The target was a DUF3887 domain-containing protein from Flavobacteriales, and the binder was a minibinder of 94 residues.

Target sequence: MKTSIKILALMLMMITSCDMNTRLTTTELTEQVQEHILEKWEELYSEEELDEVELKSFILVHKSDNEYSGVLETIEYGEEYSYTVSVIYDGEYFSWEILY

Starting binder sequence: SKEAGLARLSELLSKYKDNQAASYAIAQIRLEYDEGVKALSEVLADLDKGMSNEDLATVLRDTYGQTDEQIEDYLAAINNPDVAADLKAFLASL

Folding the sequences together gives this model.
């Protein structure tokens, strides 16, 4: 049975910004969120499953205030997928959720 | 079709992943597809007619509700001739 990464990656995570006295730029936030997504995948999936998954790209667009929307593109078991990602970032904490 | 359009935008996003303005502009269109296609079609036509970046920004802000950050990336993308050509080809394929 094949389990899509999108099914297994529905977790929201919050993390304290390493630089508490400045707000991350959209580019910096993108890097942080991407790193967190990859770390979560490593926690949740076996090495065999991760060998079949490639993150092609992750891009955030700042929508307003604390709201960001992202495009996450992957190759999973030889097939291409494109997900919308919801990100909330208040300058101190962020959370993300992959939307299916 | 919308599915073919989304697939083409994914190809463009991969092609321009190292170009911040292009990738942000393409992602903006992907995230709000129906409105994004409409805005892109209007803005590229206006650009071909010689509309200034200031006037294009007004269209994106007033008609399409884009923020200043979104507009900055969008205008940088369409002023790149390679990106503009690919986006025109995208629209033509719809």
């Amino acid at each position: 049975m094949k389990t899509s990464i999108k099914i297994l990656a529905l977790m929201l995570m919050m993390i304290t910004s390493c630089d508490m006295n400045t707000r991350l730029t959209t580019t910096e936030l993108t890097e942080q969120v991407q790193e967190h997504i990859l770390e979560k995948w490593e926690e949740l999936y076996s090495e065999e499953e991760l060998d079949e998954v490639e993150l092609k790209s992750f891009i955030l667009v700042h929508k307003s205030d604390n709201e960001y929307s992202g495009v996450l593109e992957t190759i999973e078991y030889g097939e291409e997928y494109s997900y919308t990602v919801s990100v909330i970032y208040d300058g101190e904490y962020f959370s993300w959720e992959i939307l299916y | 079709s919308k599915e073919a359009g989304l697939a083409r935008l994914s190809e463009l996003l991969s092609k321009y992943k190292d170009n911040q303005a292009a990738s942000y502009a393409i992602a903006q269109i992907r995230l709000e597809y129906d409105e994004g296609v409409k805005a892109l079609s209007e803005v590229l036509a206006d650009l071909d007619k010689g509309m200034s970046n200031e006037d294009l920004a007004t269209v994106l802000r007033d008609t399409y509700g884009q923020t200043d950050e979104q507009i900055e990336d969008y205008l940088a993308a369409i002023n790149n001739p390679d990106v503009a050509a690919d986006l025109k080809a995208f629209l033509a394929s719809l």

The structures and outcomes described here are all computed: each verdict reports how a structure prediction model saw the interface, and none was measured in a laboratory.

The first trial introduced the mutation Ser14Glu in helix 1 of the binder. The upshot was that binding was predicted to improve, and the mutation was carried forward. Residue 14 sat at the edge of the interface, where the original serine only just reached the target's Lys56. The glutamate stayed equally peripheral, but it placed a negative charge near that lysine's positive one, and this attraction may account for the gain. The change was not free of cost in the model, since Leu13 no longer packed against the target's Val71, nor Ser23 against its Ile59.

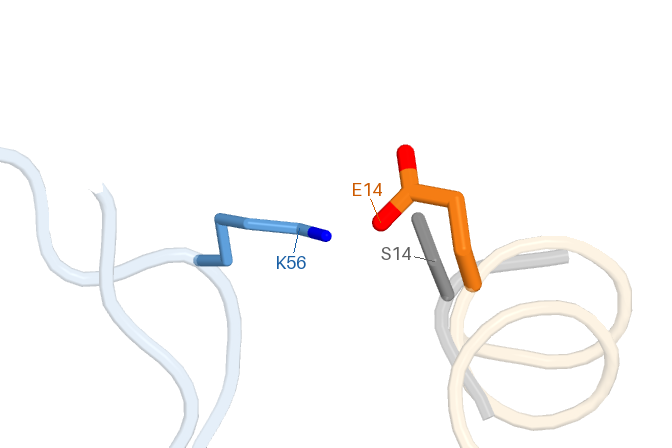
Close-up of Ser14Glu with the target's Lys56; the old side chain is gray, the new one orange and the target's residues blue. Throughout, dashed lines are the polar contacts of just the one model drawn; the text follows the consensus of the predictions, so the two can differ.

The second trial tested Glu69Thr, in helix 5 of the binder. After this mutation, the binder was expected to bind more loosely than the current lead, which therefore stayed as it was. Glu69 had been hydrogen-bonded to two target residues, Thr26 and His62. Threonine at the same position kept no lasting contact with the target. A likely reason is size: threonine is shorter than glutamate, and probably could not span the distance to either partner.

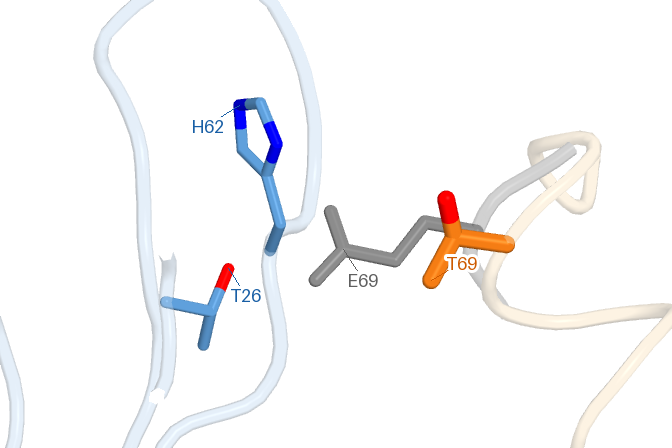
Close-up of Glu69Thr with the target's Thr26 and His62.

In the third trial the mutation was Leu31Val, in helix 2. The affinity of this variant for the target was estimated to be lower than that of the current lead, and the mutation was dropped. Leu31 lay against a broad patch of the target formed by Val61, Ser69, Gly70, Val71 and Thr84. Valine is just as hydrophobic in character but smaller, and of those five contacts only the one with Ser69 remained. The loss of contact area presumably explains the weaker prediction.

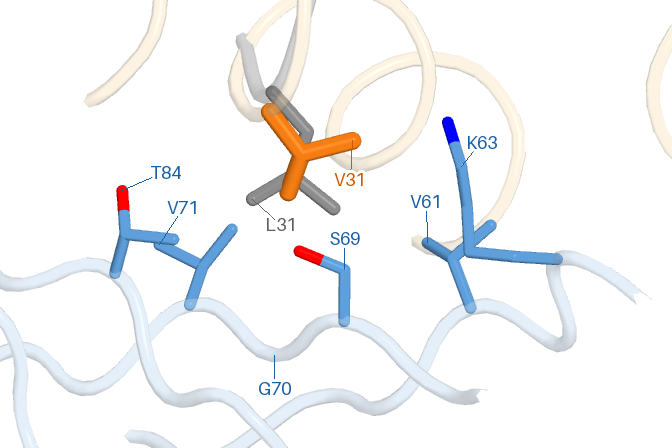
Close-up of Leu31Val with the target's Val61, Lys63, Ser69, Gly70, Val71 and Thr84.

The fourth trial examined Ala27Leu, also in helix 2. Relative to the current lead, the variant was predicted to bind far worse, and alanine was retained. Ala27 had packed against the target's Ile59. With leucine in its place, the model no longer settled on a reliable placement of the binder, so no new contacts can be described. Leucine is a good match for isoleucine in polarity, which makes size the more plausible problem: the space beside Ile59 may simply be too tight for a larger side chain.

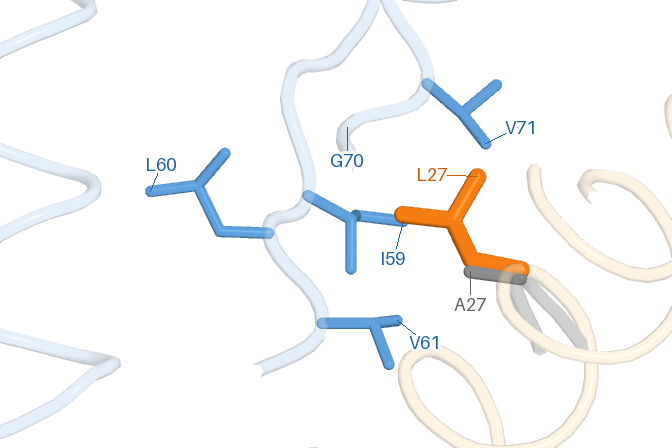
Close-up of Ala27Leu, with the variant laid onto the earlier design's pose, and the target's Ile59, Leu60, Val61, Gly70 and Val71.

The fifth trial combined three mutations: Ser10Asp in helix 1, Gln20Pro in helix 2 and Thr67Ser in a loop. For this combination, binding was predicted to deteriorate sharply, and none of the three was kept. In the current lead, Ser10 was hydrogen-bonded to the target's Glu73, Gln20 was hydrogen-bonded to its Thr27, and Thr67 came only marginally close to His62 and Lys63. The variant gave no dependable pose. Aspartate at position 10 would have brought a negative charge towards Glu73, which is itself negative, and this repulsion may have contributed. The three changes were made together, however, so the damage cannot be assigned to any one of them.

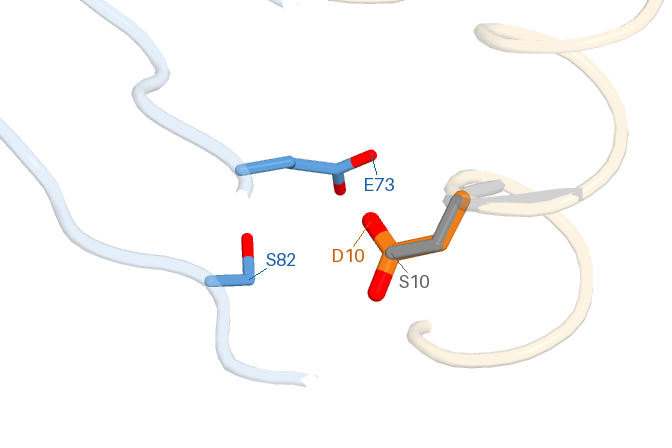
Close-up of Ser10Asp, with the variant laid onto the earlier design's pose, and the target's Glu73 and Ser82.

The sixth trial brought together Ala4Glu in helix 1, Leu31Tyr in helix 2, Gln70Ala in helix 5 and Asn80Glu in a loop. After these mutations, the binder was expected to bind much more loosely, and the current lead was unchanged. Ala4 and Asn80 had made no steady contact with the target. Leu31 had covered the same five-residue patch as before, while Gln70 had packed on Val61 and hydrogen-bonded to the backbone of His62. The model found no pose it could trust for the variant. Tyrosine is bulkier and more polar than leucine and may have suited the patch poorly, but the trial did not separate its effect from the loss of Gln70 or from the two added charges.

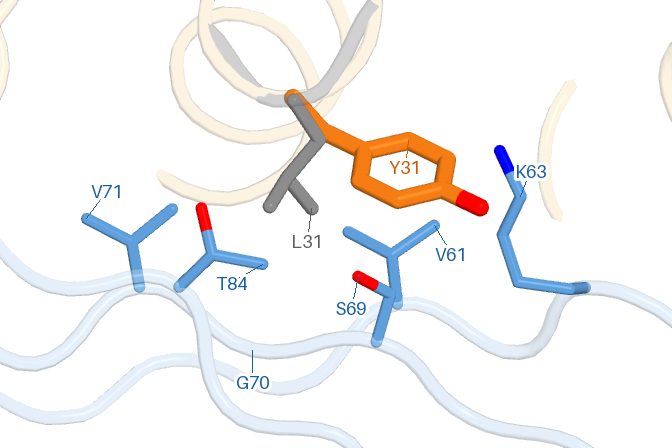
Close-up of Leu31Tyr, with the variant laid onto the earlier design's pose, and the target's Val61, Lys63, Ser69, Gly70, Val71 and Thr84.

The seventh trial concerned a single mutation, Leu13Trp, in helix 1. The affinity of the variant was estimated to be far lower than that of the current lead, so leucine stayed. Leu13 had packed against the target's Ile59. Once tryptophan replaced it, the predicted placement of the binder became unreliable. Tryptophan is hydrophobic enough for such a neighbor but much larger than leucine, and its bulk probably could not be accommodated between the two proteins.

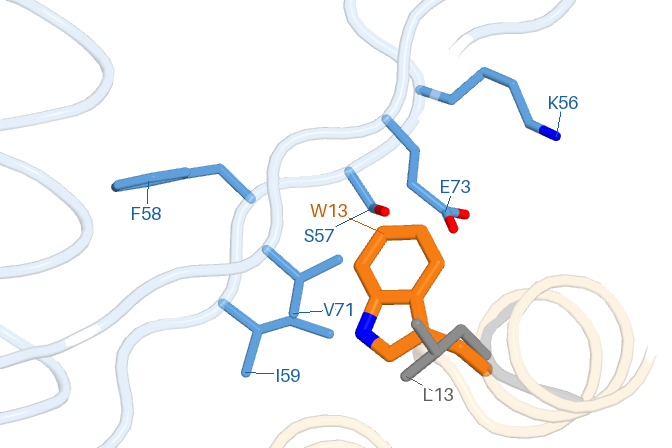
Close-up of Leu13Trp, with the variant laid onto the earlier design's pose, and the target's Lys56, Ser57, Phe58, Ile59, Val71 and Glu73.

The eighth trial changed four interface positions at once: Ser10Arg in helix 1, with Tyr24Met, Gln28Met and Arg30Tyr in helix 2. Relative to the current lead, this variant was predicted to bind far worse, and all four mutations were discarded. Ser10 had been hydrogen-bonded to the target's Glu73. Tyr24 and Gln28 had both packed on Val61, and Arg30 had packed on Val71 while hydrogen-bonding to Ser82 and Thr84. No credible pose emerged from the variant. Replacing Arg30 removed a positive charge and its polar contacts, which is one possible cause, although the trial could not isolate it.

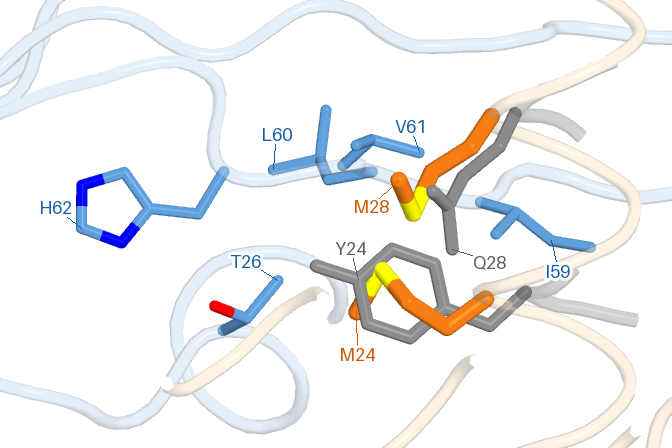
Close-up of Tyr24Met and Gln28Met with the target's Thr26, Ile59, Leu60, Val61 and His62.

The ninth trial combined Gln28Met in helix 2, Asn53Asp in helix 4 and Gln70Ser in helix 5. For this set, binding was predicted to improve, and all three mutations entered the current lead. Met28 packed on the target's Val61 just as Gln28 had, and a nonpolar side chain is arguably the better partner for valine. Residue 53 touched nothing on the target before or after. Ser70 lost the contacts that Gln70 had made with Val61 and the backbone of His62. Elsewhere, Leu13 packed on Glu73, Asp34 hydrogen-bonded to Thr84 and Gln66 hydrogen-bonded to the backbone of His62, while Glu69 gave up its hydrogen bond to Thr26. The gain belongs to the set, not to any one member.

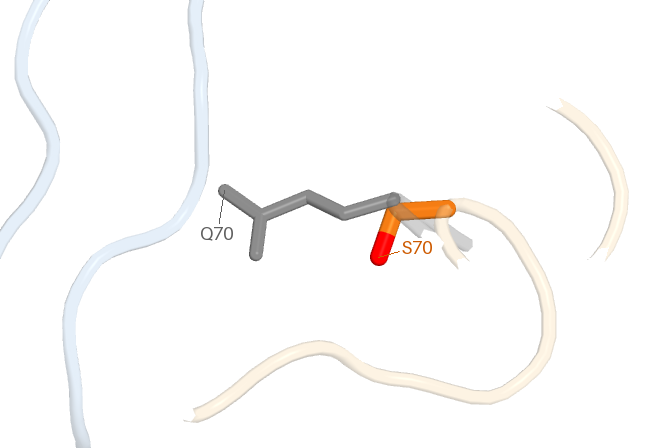
Close-up of Gln70Ser, with the old binder laid onto the new pose; no target residue is close enough to be drawn.

The tenth trial tested Ser41Ala in helix 3. After this mutation, the binder was predicted to bind more tightly, and alanine was carried forward. Neither the serine nor the alanine had any steady contact with the target, so the direct contacts do not explain the result. The model did redraw the interface elsewhere. Leu31 again packed on Gly70, and Glu69 was hydrogen-bonded to both Thr26 and His62. In exchange, the contacts that Leu13, Asp34 and Gln66 had gained in the previous trial disappeared.

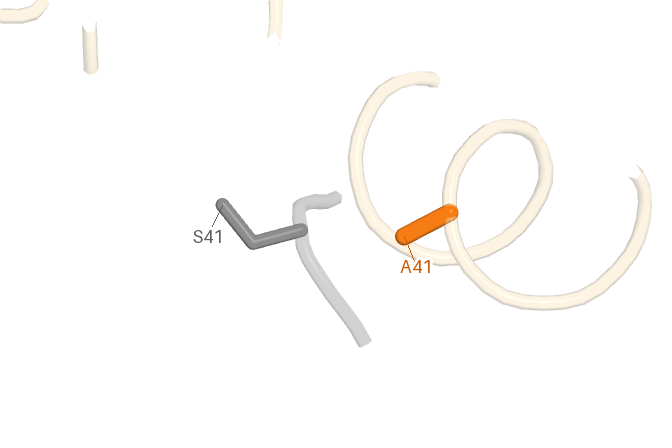
Close-up of Ser41Ala, with the old binder laid onto the new pose; no target residue is close enough to be drawn.

The eleventh trial joined Leu13Ala in helix 1, Asp46Leu in helix 3, Asp73Gln in helix 5 and Ala85Glu in helix 6. The affinity of this variant was estimated to be higher than that of the current lead, and it became the new lead. Of the four positions, only 13 had been in contact with the target, through Leu13 and Ile59, and Ala13 gave that contact up. Arg30 now formed a salt bridge with the target's Glu73, in place of its hydrogen bonds to Ser82, and Thr67 gained a hydrogen bond to His62. Ala27 no longer packed on Ile59. The pairing of opposite charges at Arg30 may have helped, but which mutation brought it about remains unknown.

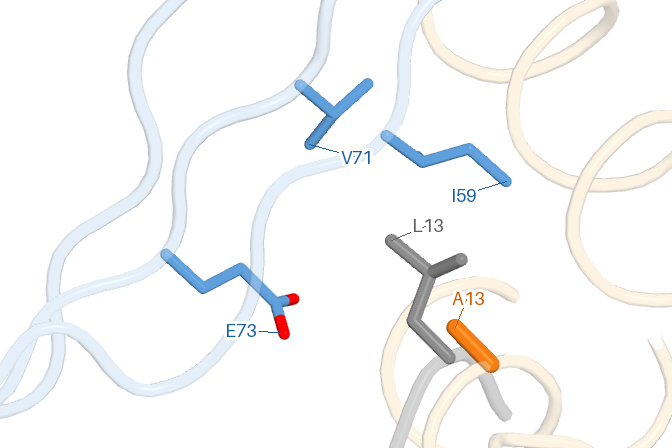
Close-up of Leu13Ala with the target's Ile59, Val71 and Glu73.

The twelfth trial combined Glu14Gln in helix 1, Leu31Val in helix 2, Thr67Leu in the loop and Glu69Gln in helix 5. Relative to the current lead, the variant was predicted to bind far worse, and none of the mutations was kept. Gln14 stayed at the fringe near Lys56, without the negative charge. Val31 again held on to Ser69 alone out of five contacts. Leu67 still packed on His62 and Lys63 but lost the hydrogen bond to His62, and Gln69 lost the one to Thr26. Ala27 regained its packing on Ile59, which evidently did not compensate. The smaller valine probably contributed, since the same substitution had been unfavorable alone, but the share of the other three is unresolved.

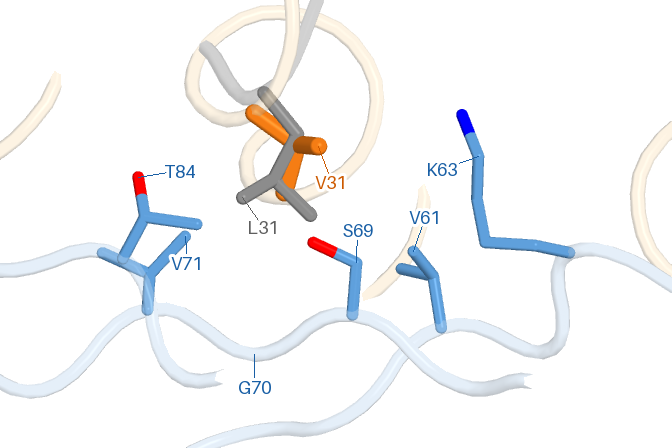
Close-up of Leu31Val with the target's Val61, Lys63, Ser69, Gly70, Val71 and Thr84.

The thirteenth trial returned to position 28 in helix 2 with Met28Leu. For this mutation, binding was predicted to hold steady, and methionine was retained. Both side chains packed on the target's Val61, and as both are nonpolar and of similar size, a near-equal result is reasonable. Glu69 gained packing on His62, while Leu31 lost its contact with Val61.

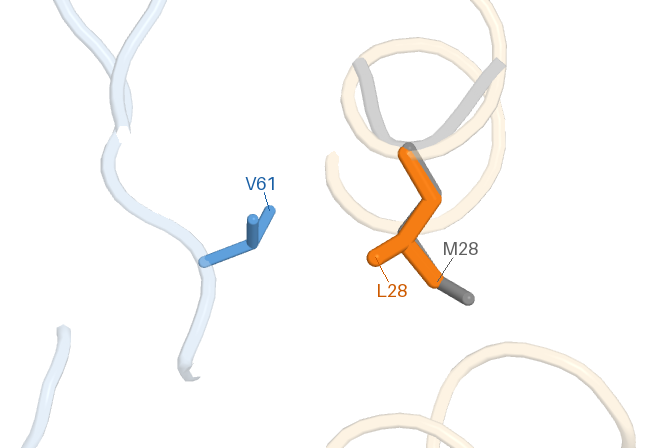
Close-up of Met28Leu with the target's Val61.

The fourteenth trial introduced three arginines: Ala27Arg and Leu31Arg in helix 2, and Gln73Arg in helix 5. After these mutations, the binder was expected to bind far more loosely, and the current lead stood. Ala27 had lain close to Ile59, Val61 and Val71 of the target, and Leu31 had packed across its usual patch, whereas Gln73 had touched nothing. The model offered no convincing pose for the variant. Placing large, charged side chains against mostly nonpolar residues is a probable cause, though the trial does not show whether position 27 or 31 mattered more.

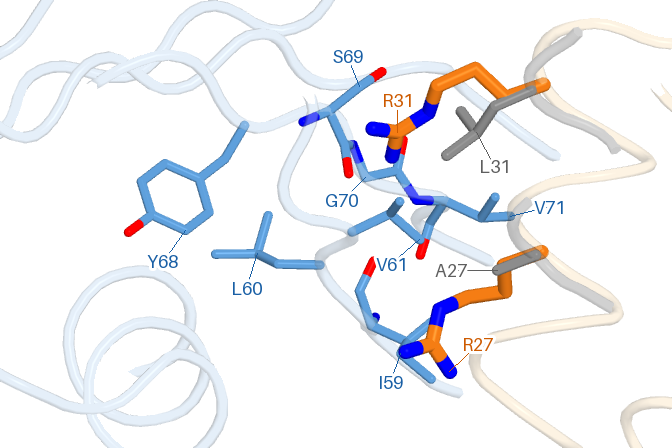
Close-up of Leu31Arg and Ala27Arg, with the variant laid onto the earlier design's pose, and the target's Ile59, Leu60, Val61, Tyr68, Ser69, Gly70 and Val71.

The fifteenth trial tested Gln20His in helix 2. The affinity of the variant was estimated to be close to that of the current lead, and glutamine was kept. Gln20 had only grazed the target's Thr27; His20 did the same and also came near Ile59. Thr67 gained a hydrogen bond to the backbone of His62. Contacts this marginal at position 20 would be expected to carry little weight.

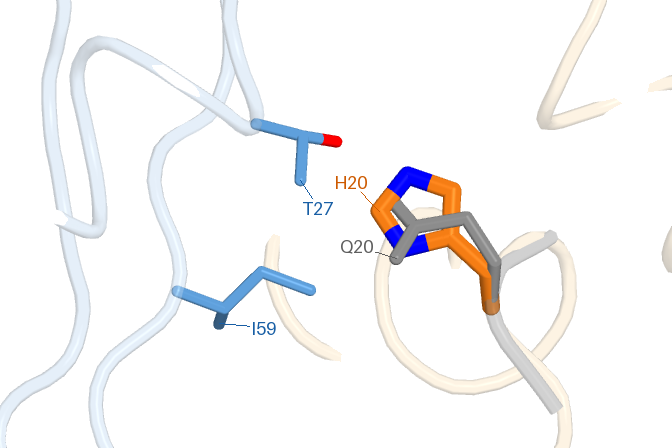
Close-up of Gln20His with the target's Thr27 and Ile59.

The sixteenth trial examined Ser23Val in helix 2. Relative to the current lead, the variant was predicted to bind about the same, and serine remained. Ser23 had made only slight contact with the target's Ile59, whereas Val23 packed against it properly, as a nonpolar side chain might. That single added contact did not shift the overall prediction.

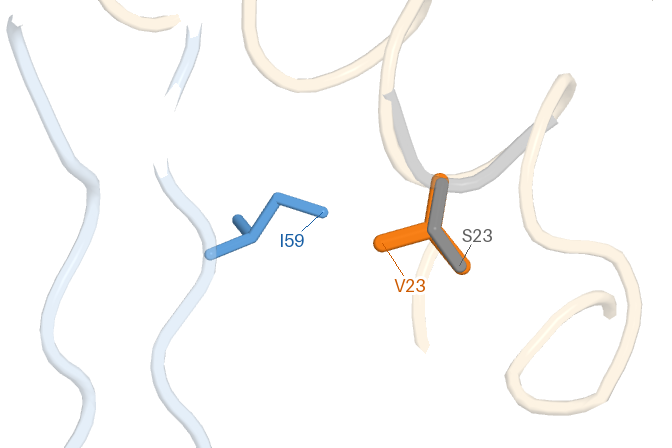
Close-up of Ser23Val with the target's Ile59.

The best design overall was therefore the one from the eleventh trial, predicted to bind far better than the starting binder. It carried Leu13Ala, Ser14Glu, Gln28Met, Ser41Ala, Asp46Leu, Asn53Asp, Gln70Ser, Asp73Gln and Ala85Glu.

Final binder sequence: SKEAGLARLSELAEKYKDNQAASYAIAMIRLEYDEGVKALAEVLALLDKGMSDEDLATVLRDTYGQTDESIEQYLAAINNPDVAEDLKAFLASL

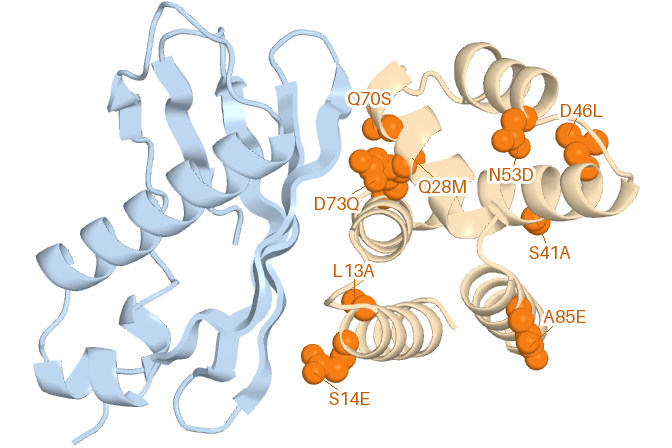
The whole final complex, with the target in pale blue, the binder in pale orange and the side chains that differ from the start shown as orange spheres.

Taken together, the predictions favor a binder whose helix 2 presents a closely fitted nonpolar surface to the target's strands. Position 31 is the clearest case: it wants leucine, which spans Val61, Ser69, Gly70, Val71 and Thr84. Valine was unfavorable alone, and tyrosine and arginine appeared only in combinations that failed. Position 28 suits a medium-sized nonpolar residue against Val61, with methionine and leucine nearly equivalent. Position 27 should stay small, since leucine alone was strongly unfavorable. Position 13 tolerated alanine within a favorable set but not tryptophan.

Around this core, the predictions favor polar and charged side chains matched to their partners. Glutamate is preferred at position 69, near Thr26 and His62, and at position 14, near Lys56. Arginine at position 30 can pair with Glu73, and Ser10, Tyr24, Thr67 and Ser70 supply further hydrogen bonds in the final model. The evidence for these last five positions is weaker, because their substitutions were tried only in groups. Positions 20 and 23 appear permissive towards histidine and valine respectively. What the predictions advise against is added bulk at positions 13 and 27, a shortened side chain at 31 or 69, and, more tentatively, charge placed against the nonpolar patch.